# Side-chain requirements of a minibinder against caltractin

Target sequence, caltractin: MSYRKTVVSARRDQKKGRVGGLTEEQKQEIREAFDLFDTDGSGTIDAKELKVAMRALGFEPKKEEIKKMIADIDKAGSGTIDFEEFLQMMTSKMGERDSREEIIKAFKLFDDDNTGFITLKNLKRVAKELGENLTDEELQEMTDEADRNGDGQIDEDEFYRIMKKTSLF

Starting sequence, a 63-residue minibinder: PPLSPRQRTDRFMERAYNYTMQEDYMEYLRAQGYSPEEIVRRLREEFGPENASLAEILRRQLQ

The site was a largely helical, hydrophobic surface bordered by charged residues, and the binder engaged it mainly through its first helix. Binder Phe12, Met13, Ala16 and Tyr17 lay against nonpolar target residues including Phe110, Leu134, Met142, Ile162 and Met163. Binder Arg8, Arg15 and Asp24 formed salt bridges with target Glu141, Glu132 and Lys105, respectively.

All structures and binding effects were predicted rather than measured, and may be mistaken. Each variant was made from, and compared with, the best design so far, termed the reference.

## 1. F12N, Y19N and E46M

Together, F12N, Y19N and E46M probably left the binder less tightly bound, as judged by prediction. Binder Phe12 had rested against target Ala127, Glu132, Leu134 and Met142, and binder Tyr19 against target Glu129 and Leu130, whereas Glu46 only grazed the target. The variant could not be placed reliably. Replacing two aromatic rings with small amides plausibly removed hydrophobic packing, although the individual effects were not separated.

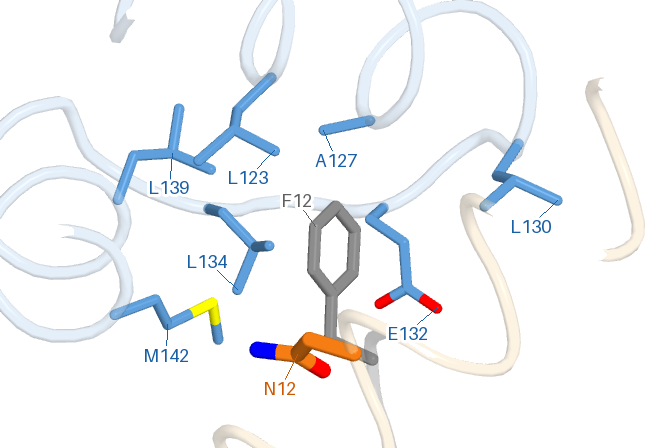
F12N laid onto the earlier pose, with the old side chain gray, the new one orange, and target residues including Ala127, Leu134 and Met142 blue. Dashes in these pictures mark polar contacts in a single prediction; the description keeps to bonds found in a majority of the models.

## 2. E14G and S53H

Under E14G and S53H, predicted binding was essentially unaffected. Binder Gly14 gave up a hydrogen bond to target Ser167 and most of the contact with target Leu168. In a shifted pose, binder His53 lay against target Leu130 and hydrogen-bonded to its backbone, where serine had made only slight contact. Loss and gain may have cancelled, and the starting design remained the reference.

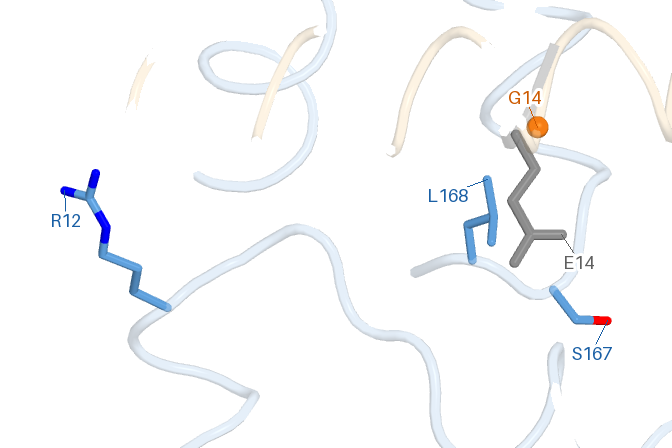
E14G beside target Arg12, Ser167 and Leu168.

## 3. E27Y

Following E27Y, the modelled complex showed improved binding. Neither side chain at binder position 27 touched the target consistently. New packing appeared elsewhere, between binder Glu14 and target Thr166 and between binder Met21 and target Lys105, suggesting an indirect effect. E27Y was carried forward.

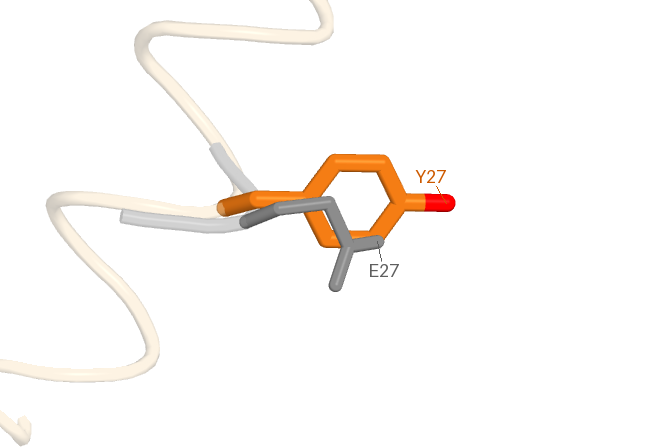
E27Y, with no target residue close enough to be drawn.

## 4. T9G and F47Y

Against the reference, T9G with F47Y likely won on predicted binding. Binder position 9 lost its packing against target Met142 and Glu145, and position 47 its contact with target Thr6. The binder resettled, however, so that its Phe12 also reached target Phe110 and Val126, and its Arg11 paired with target Glu132. Glycine may have made room for closer seating of the helix, but neither mutation was tested alone. Both were kept.

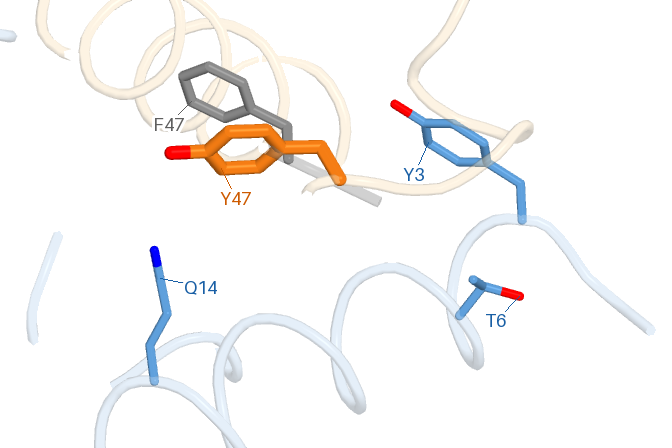
F47Y beside target Tyr3, Thr6 and Gln14.

## 5. E14R and M21R

E14R and M21R probably left the modelled binder about as tightly bound as before. Binder Arg14 kept contact with target Leu168 but lost the glutamate's salt bridge to target Arg4. As the pose shifted, binder Arg21 added a salt bridge to target Glu102, which methionine had simply rested against, while approaching the positive target Lys105. These electrostatic changes may have balanced, and the pair was not adopted.

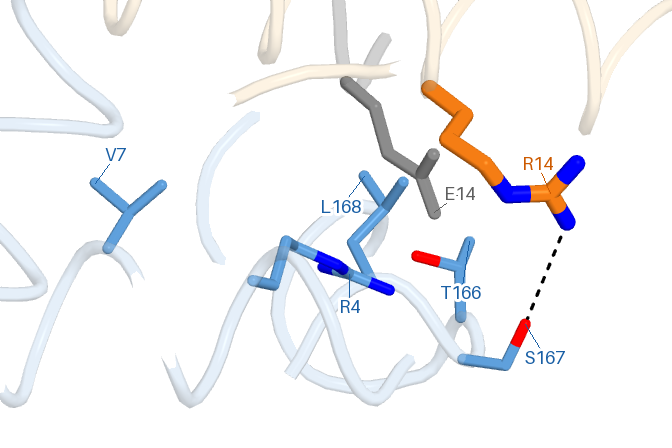
E14R near target Arg4, Ser167 and Leu168.

## 6. N18R

Under N18R, computed binding was far worse. The binder moved, but neither asparagine nor arginine at this first-helix position made a persistent target contact. The contacts therefore did not explain the loss.

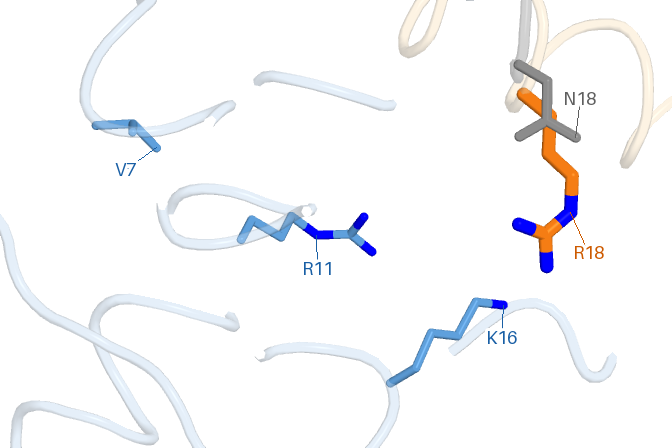
N18R near target Val7, Arg11 and Lys16.

## 7. Y17E

Following Y17E, the complex showed impaired binding in the prediction. Binder Tyr17 had hydrogen-bonded to target Arg11 and Glu102 and lain against target Met163 and Phe169. Glutamate retained only the Met163 packing and brought a negative charge close to target Glu102. Lost aromatic surface and charge repulsion offered a reasonable explanation.

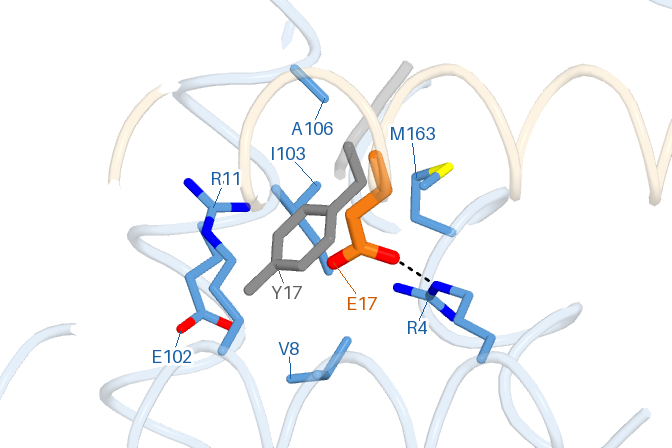
Y17E among target residues including Arg11, Glu102 and Met163.

## 8. R8L

Against the reference, R8L was predicted to lose heavily on binding. Binder Arg8 had formed a salt bridge with target Glu138 and a hydrogen bond to the backbone of target Asn133. Leucine could make neither, and instead touched target Leu134 and Glu138 in an altered pose. Nonpolar contact was apparently a poor substitute at this acidic edge.

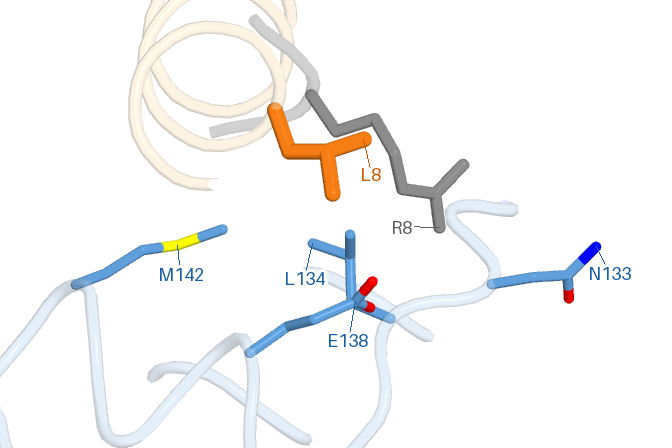
R8L beside target Asn133, Leu134, Glu138 and Met142.

## 9. F12Y and Y47H

F12Y and Y47H were expected to leave the binder much less tightly bound. Binder Phe12 had been enclosed by target residues including Phe110, Leu123, Val126, Leu134 and Met142, while binder Tyr47 had no stable contact. No dependable pose emerged for the variant. Burying a hydroxyl in a nonpolar pocket may have been costly, but the histidine could also have contributed.

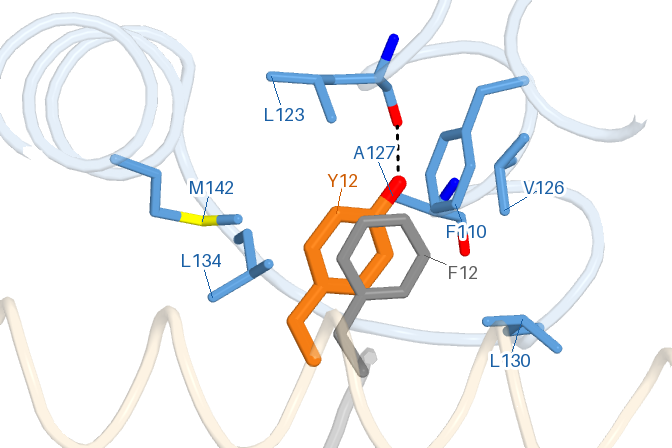
F12Y among target residues including Phe110, Leu123, Val126 and Met142.

## 10. E14R, M21R and Q22M

Under E14R, M21R and Q22M, predicted binding was better. Binder Arg14 again kept target Leu168, while binder position 21 exchanged packing against target Glu102 for a hydrogen bond to the backbone of target Val7. Binder Tyr17 and Thr20 gained contacts with target Ile103 and Leu109, respectively.

Only Q22M distinguished this variant from variant 5, so it appeared to tip the balance when both arginines were present. Neither glutamine nor methionine there engaged the target consistently, implying an indirect effect. All three mutations entered the reference.

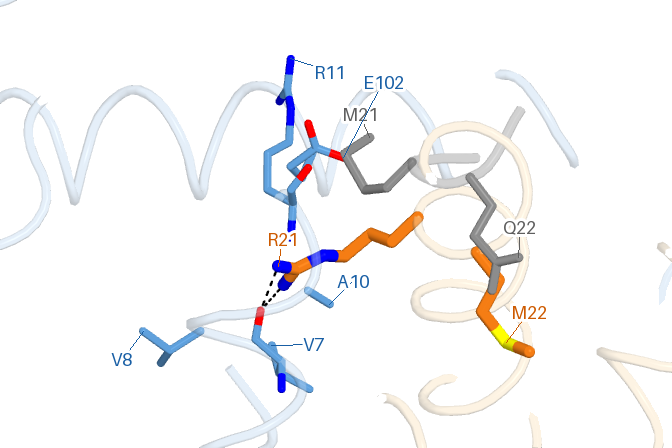
M21R and Q22M near target Val7, Arg11 and Glu102.

## 11. R6L and Y25M

Following R6L and Y25M, the modelled complex showed roughly unchanged binding. Binder Leu6 lost the arginine's salt bridge to target Glu145, and position 25 lacked a lasting contact in either form. That bridge thus seemed dispensable here, perhaps offset by a restored hydrogen bond between binder Tyr17 and target Glu102. The reference was retained.

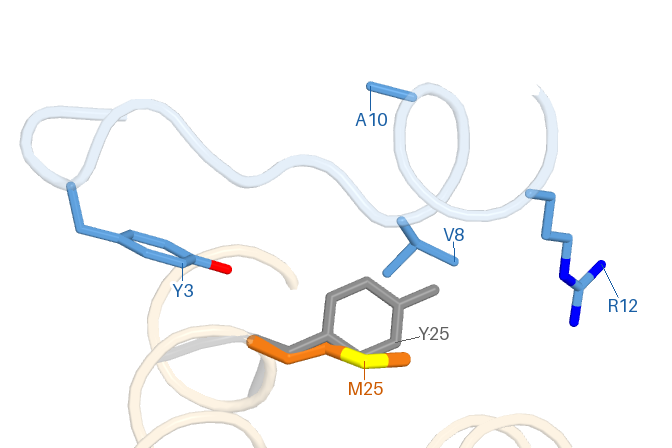
Y25M near target Tyr3, Val8, Ala10 and Arg12.

## 12. R15M

Against the reference, R15M likely lost by a wide margin on computed binding. Binder Arg15 had formed a salt bridge with target Glu132 and a hydrogen bond to the backbone of target Leu130. Methionine preserved the packing against target Glu132 but neither polar interaction, and the pose changed. This suggested that the position depended on the guanidinium group, beyond simply having a long side chain.

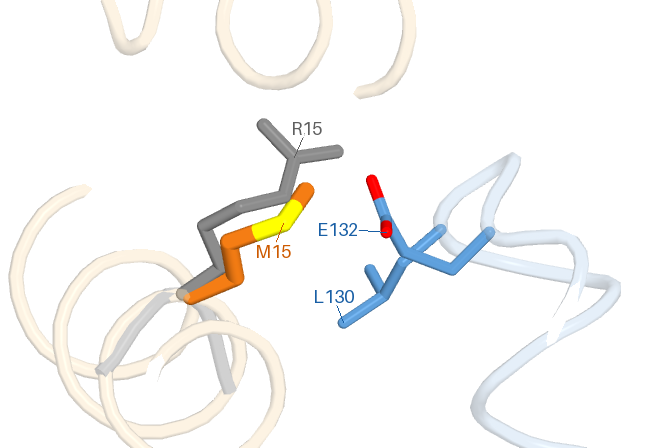
R15M beside target Leu130 and Glu132.

## 13. R6H and R21V

R6H and R21V probably left the binder less tightly bound in the model. Binder His6 merely brushed target Glu145, the former salt-bridge partner, and binder Val21 lay against target Glu102 instead of hydrogen-bonding to target Val7. The binder also shifted, losing the packing of its Arg15 and Leu54 against target Glu132 and Leu130, respectively. Since variant 11 had tolerated the loss of binder Arg6, the broken salt bridge alone seemed an insufficient explanation.

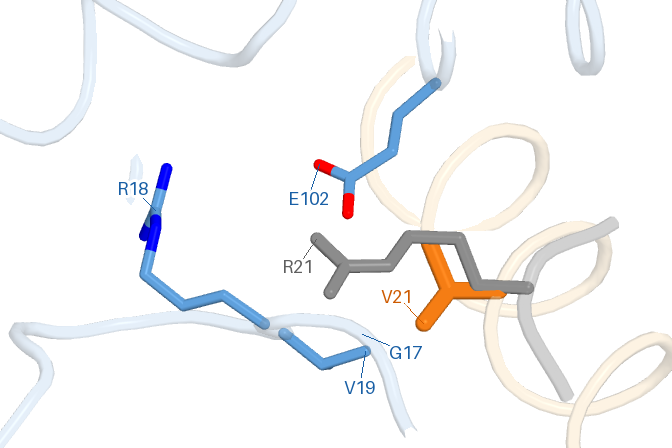
R21V, with the old binder laid onto the new pose, near target Arg18, Val19 and Glu102.

## 14. P36E, Y47F and Q61R

Under P36E, Y47F and Q61R, expected binding was about the same. Binder positions 36 and 61, in the second and third helices, had no regular target partner before or after. Position 47 traded a glancing contact with target Arg11 for one with target Gln14. The tyrosine hydroxyl appeared unnecessary in this combination, and the reference stood.

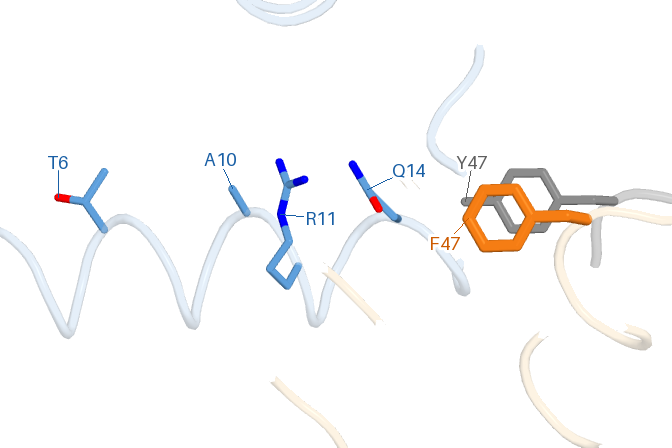
Y47F near target Thr6, Ala10, Arg11 and Gln14.

## 15. R6F and R21E

Following R6F and R21E, the complex was predicted to show severely impaired binding. Binder Phe6 lost the salt bridge to target Glu145. Binder Glu21 lost the hydrogen bond to target Val7 and only skimmed target Arg12, Lys15 and Glu102. A carboxylate cannot donate a hydrogen bond to a backbone carbonyl, which may have mattered, but its effect was inseparable from that of the phenylalanine.

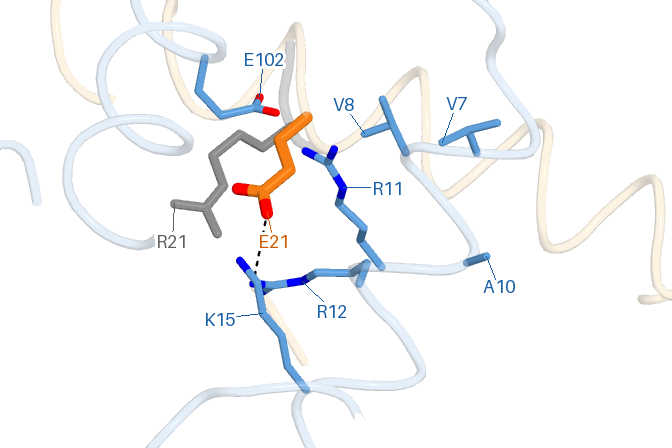
R21E near target Val7, Arg12, Lys15 and Glu102.

## 16. Y47L

Against the reference, Y47L likely lost badly on predicted binding. Binder Tyr47 had made only marginal contact with target Arg11, and leucine made none that persisted, a difference too small to explain the result. Given the tolerance of phenylalanine in variant 14, an aromatic ring here may have supported the binder's own fold.

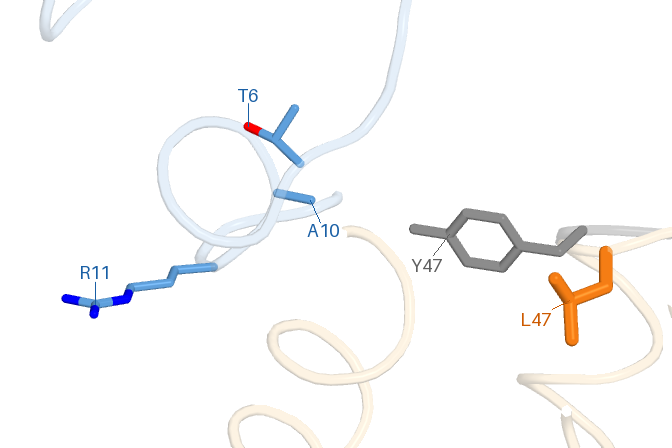
Y47L near target Thr6, Ala10 and Arg11.

## 17. E46N and E50F

E46N and E50F probably left the modelled binder far less tightly bound. Neither glutamate had engaged the target steadily, whereas binder Asn46 hydrogen-bonded through its backbone to target Lys62 and binder Phe50 met target Phe169. In the altered pose, binder Pro5 and Thr20 lost their packing against target Glu138 and Lys105, respectively. The new peripheral contacts may have come at the expense of the first helix's fit.

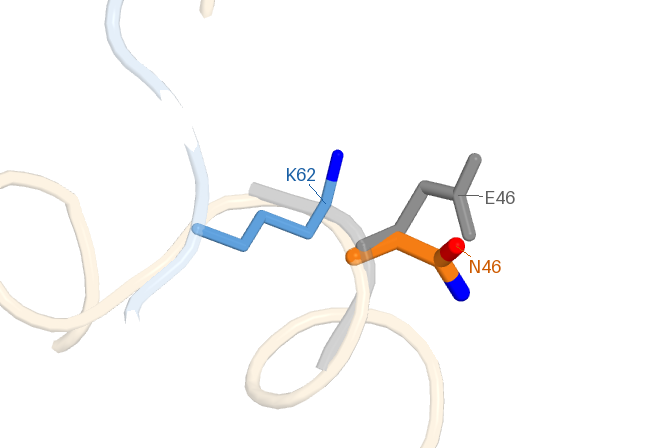
E46N beside target Lys62, with the old binder laid onto the new pose.

## 18. Y28N, E46W and P49M

Under Y28N, E46W and P49M, computed binding was much worse. The pose shifted, yet none of these binder positions, one in each helix, held a target contact before or after. The contacts left the cause unresolved.

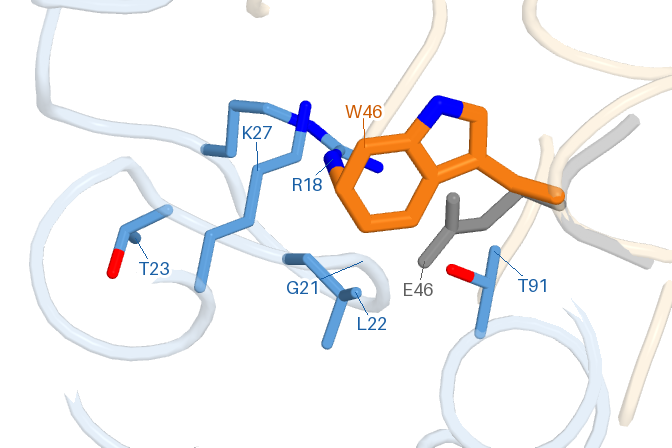
E46W, with the old binder laid onto the new pose, near target Arg18, Leu22 and Lys27.

## 19. F12L, Y17R and Y25K

Following F12L, Y17R and Y25K, the modelled complex showed greatly impaired binding. In a changed pose, binder Leu12 stayed in the pocket but no longer reached target Phe110, Leu139 or Met142. Binder Arg17 hydrogen-bonded to the backbone of target Leu168 but lost the tyrosine's contacts with target Glu102, Ile103 and Met163. Binder position 25 remained without a steady partner. Poorer filling of both aromatic sites was a plausible cause, though the contributions could not be apportioned.

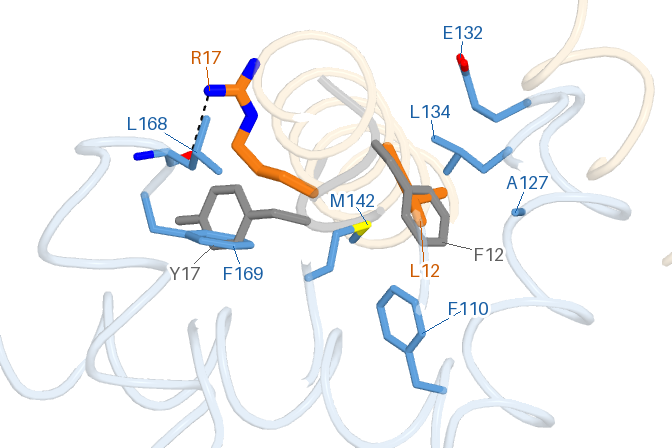
F12L and Y17R among target residues including Phe110, Met142, Leu168 and Phe169.

## The best design and the preferences of the site

Variant 10 was the best overall, carrying T9G, E14R, M21R, Q22M, E27Y and F47Y. It had a confidently modelled interface and was predicted to bind far better than the starting design.

Its sequence was: PPLSPRQRGDRFMRRAYNYTRMEDYMYYLRAQGYSPEEIVRRLREEYGPENASLAEILRRQLQ

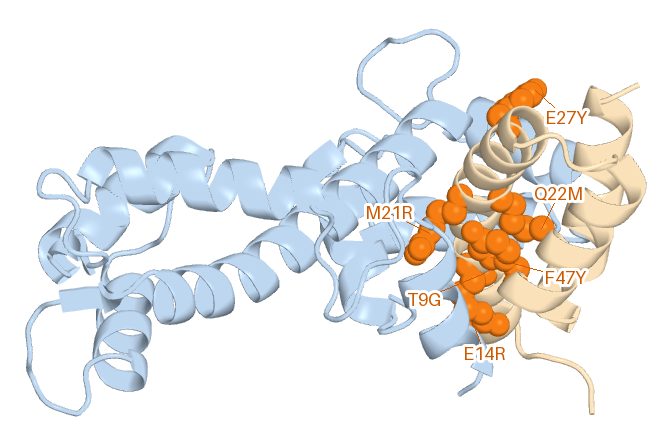
The final complex, with the target pale blue, the binder pale orange and the side chains that differ from the start as orange spheres.

The predictions favored a first helix with a hydrophobic face. Binder Phe12 filled the pocket formed by target Phe110, Val126, Leu134 and Met142, and binder Tyr17 covered target Ile103, Met163 and Phe169. Binder Met13, Ala16, Tyr19 and Thr20 extended this face, while binder Leu54 and Ile57 met target Leu130, although none of these was varied alone. Single mutations supported arginine at binder positions 8 and 15, opposite target Glu138 and Glu132, whereas the salt bridge from position 6 appeared less important.

Positions with little direct contact also mattered. The predictions favored binder Tyr27, Asn18 over arginine, an aromatic ring at 47, Gly9 as introduced with Tyr47, and Met22 alongside Arg14 and Arg21. They disfavored nonpolar replacements for binder Arg8 or Arg15, a negative charge at 17, and every tested combination that replaced Phe12 or Glu46, even when it added contacts at the periphery.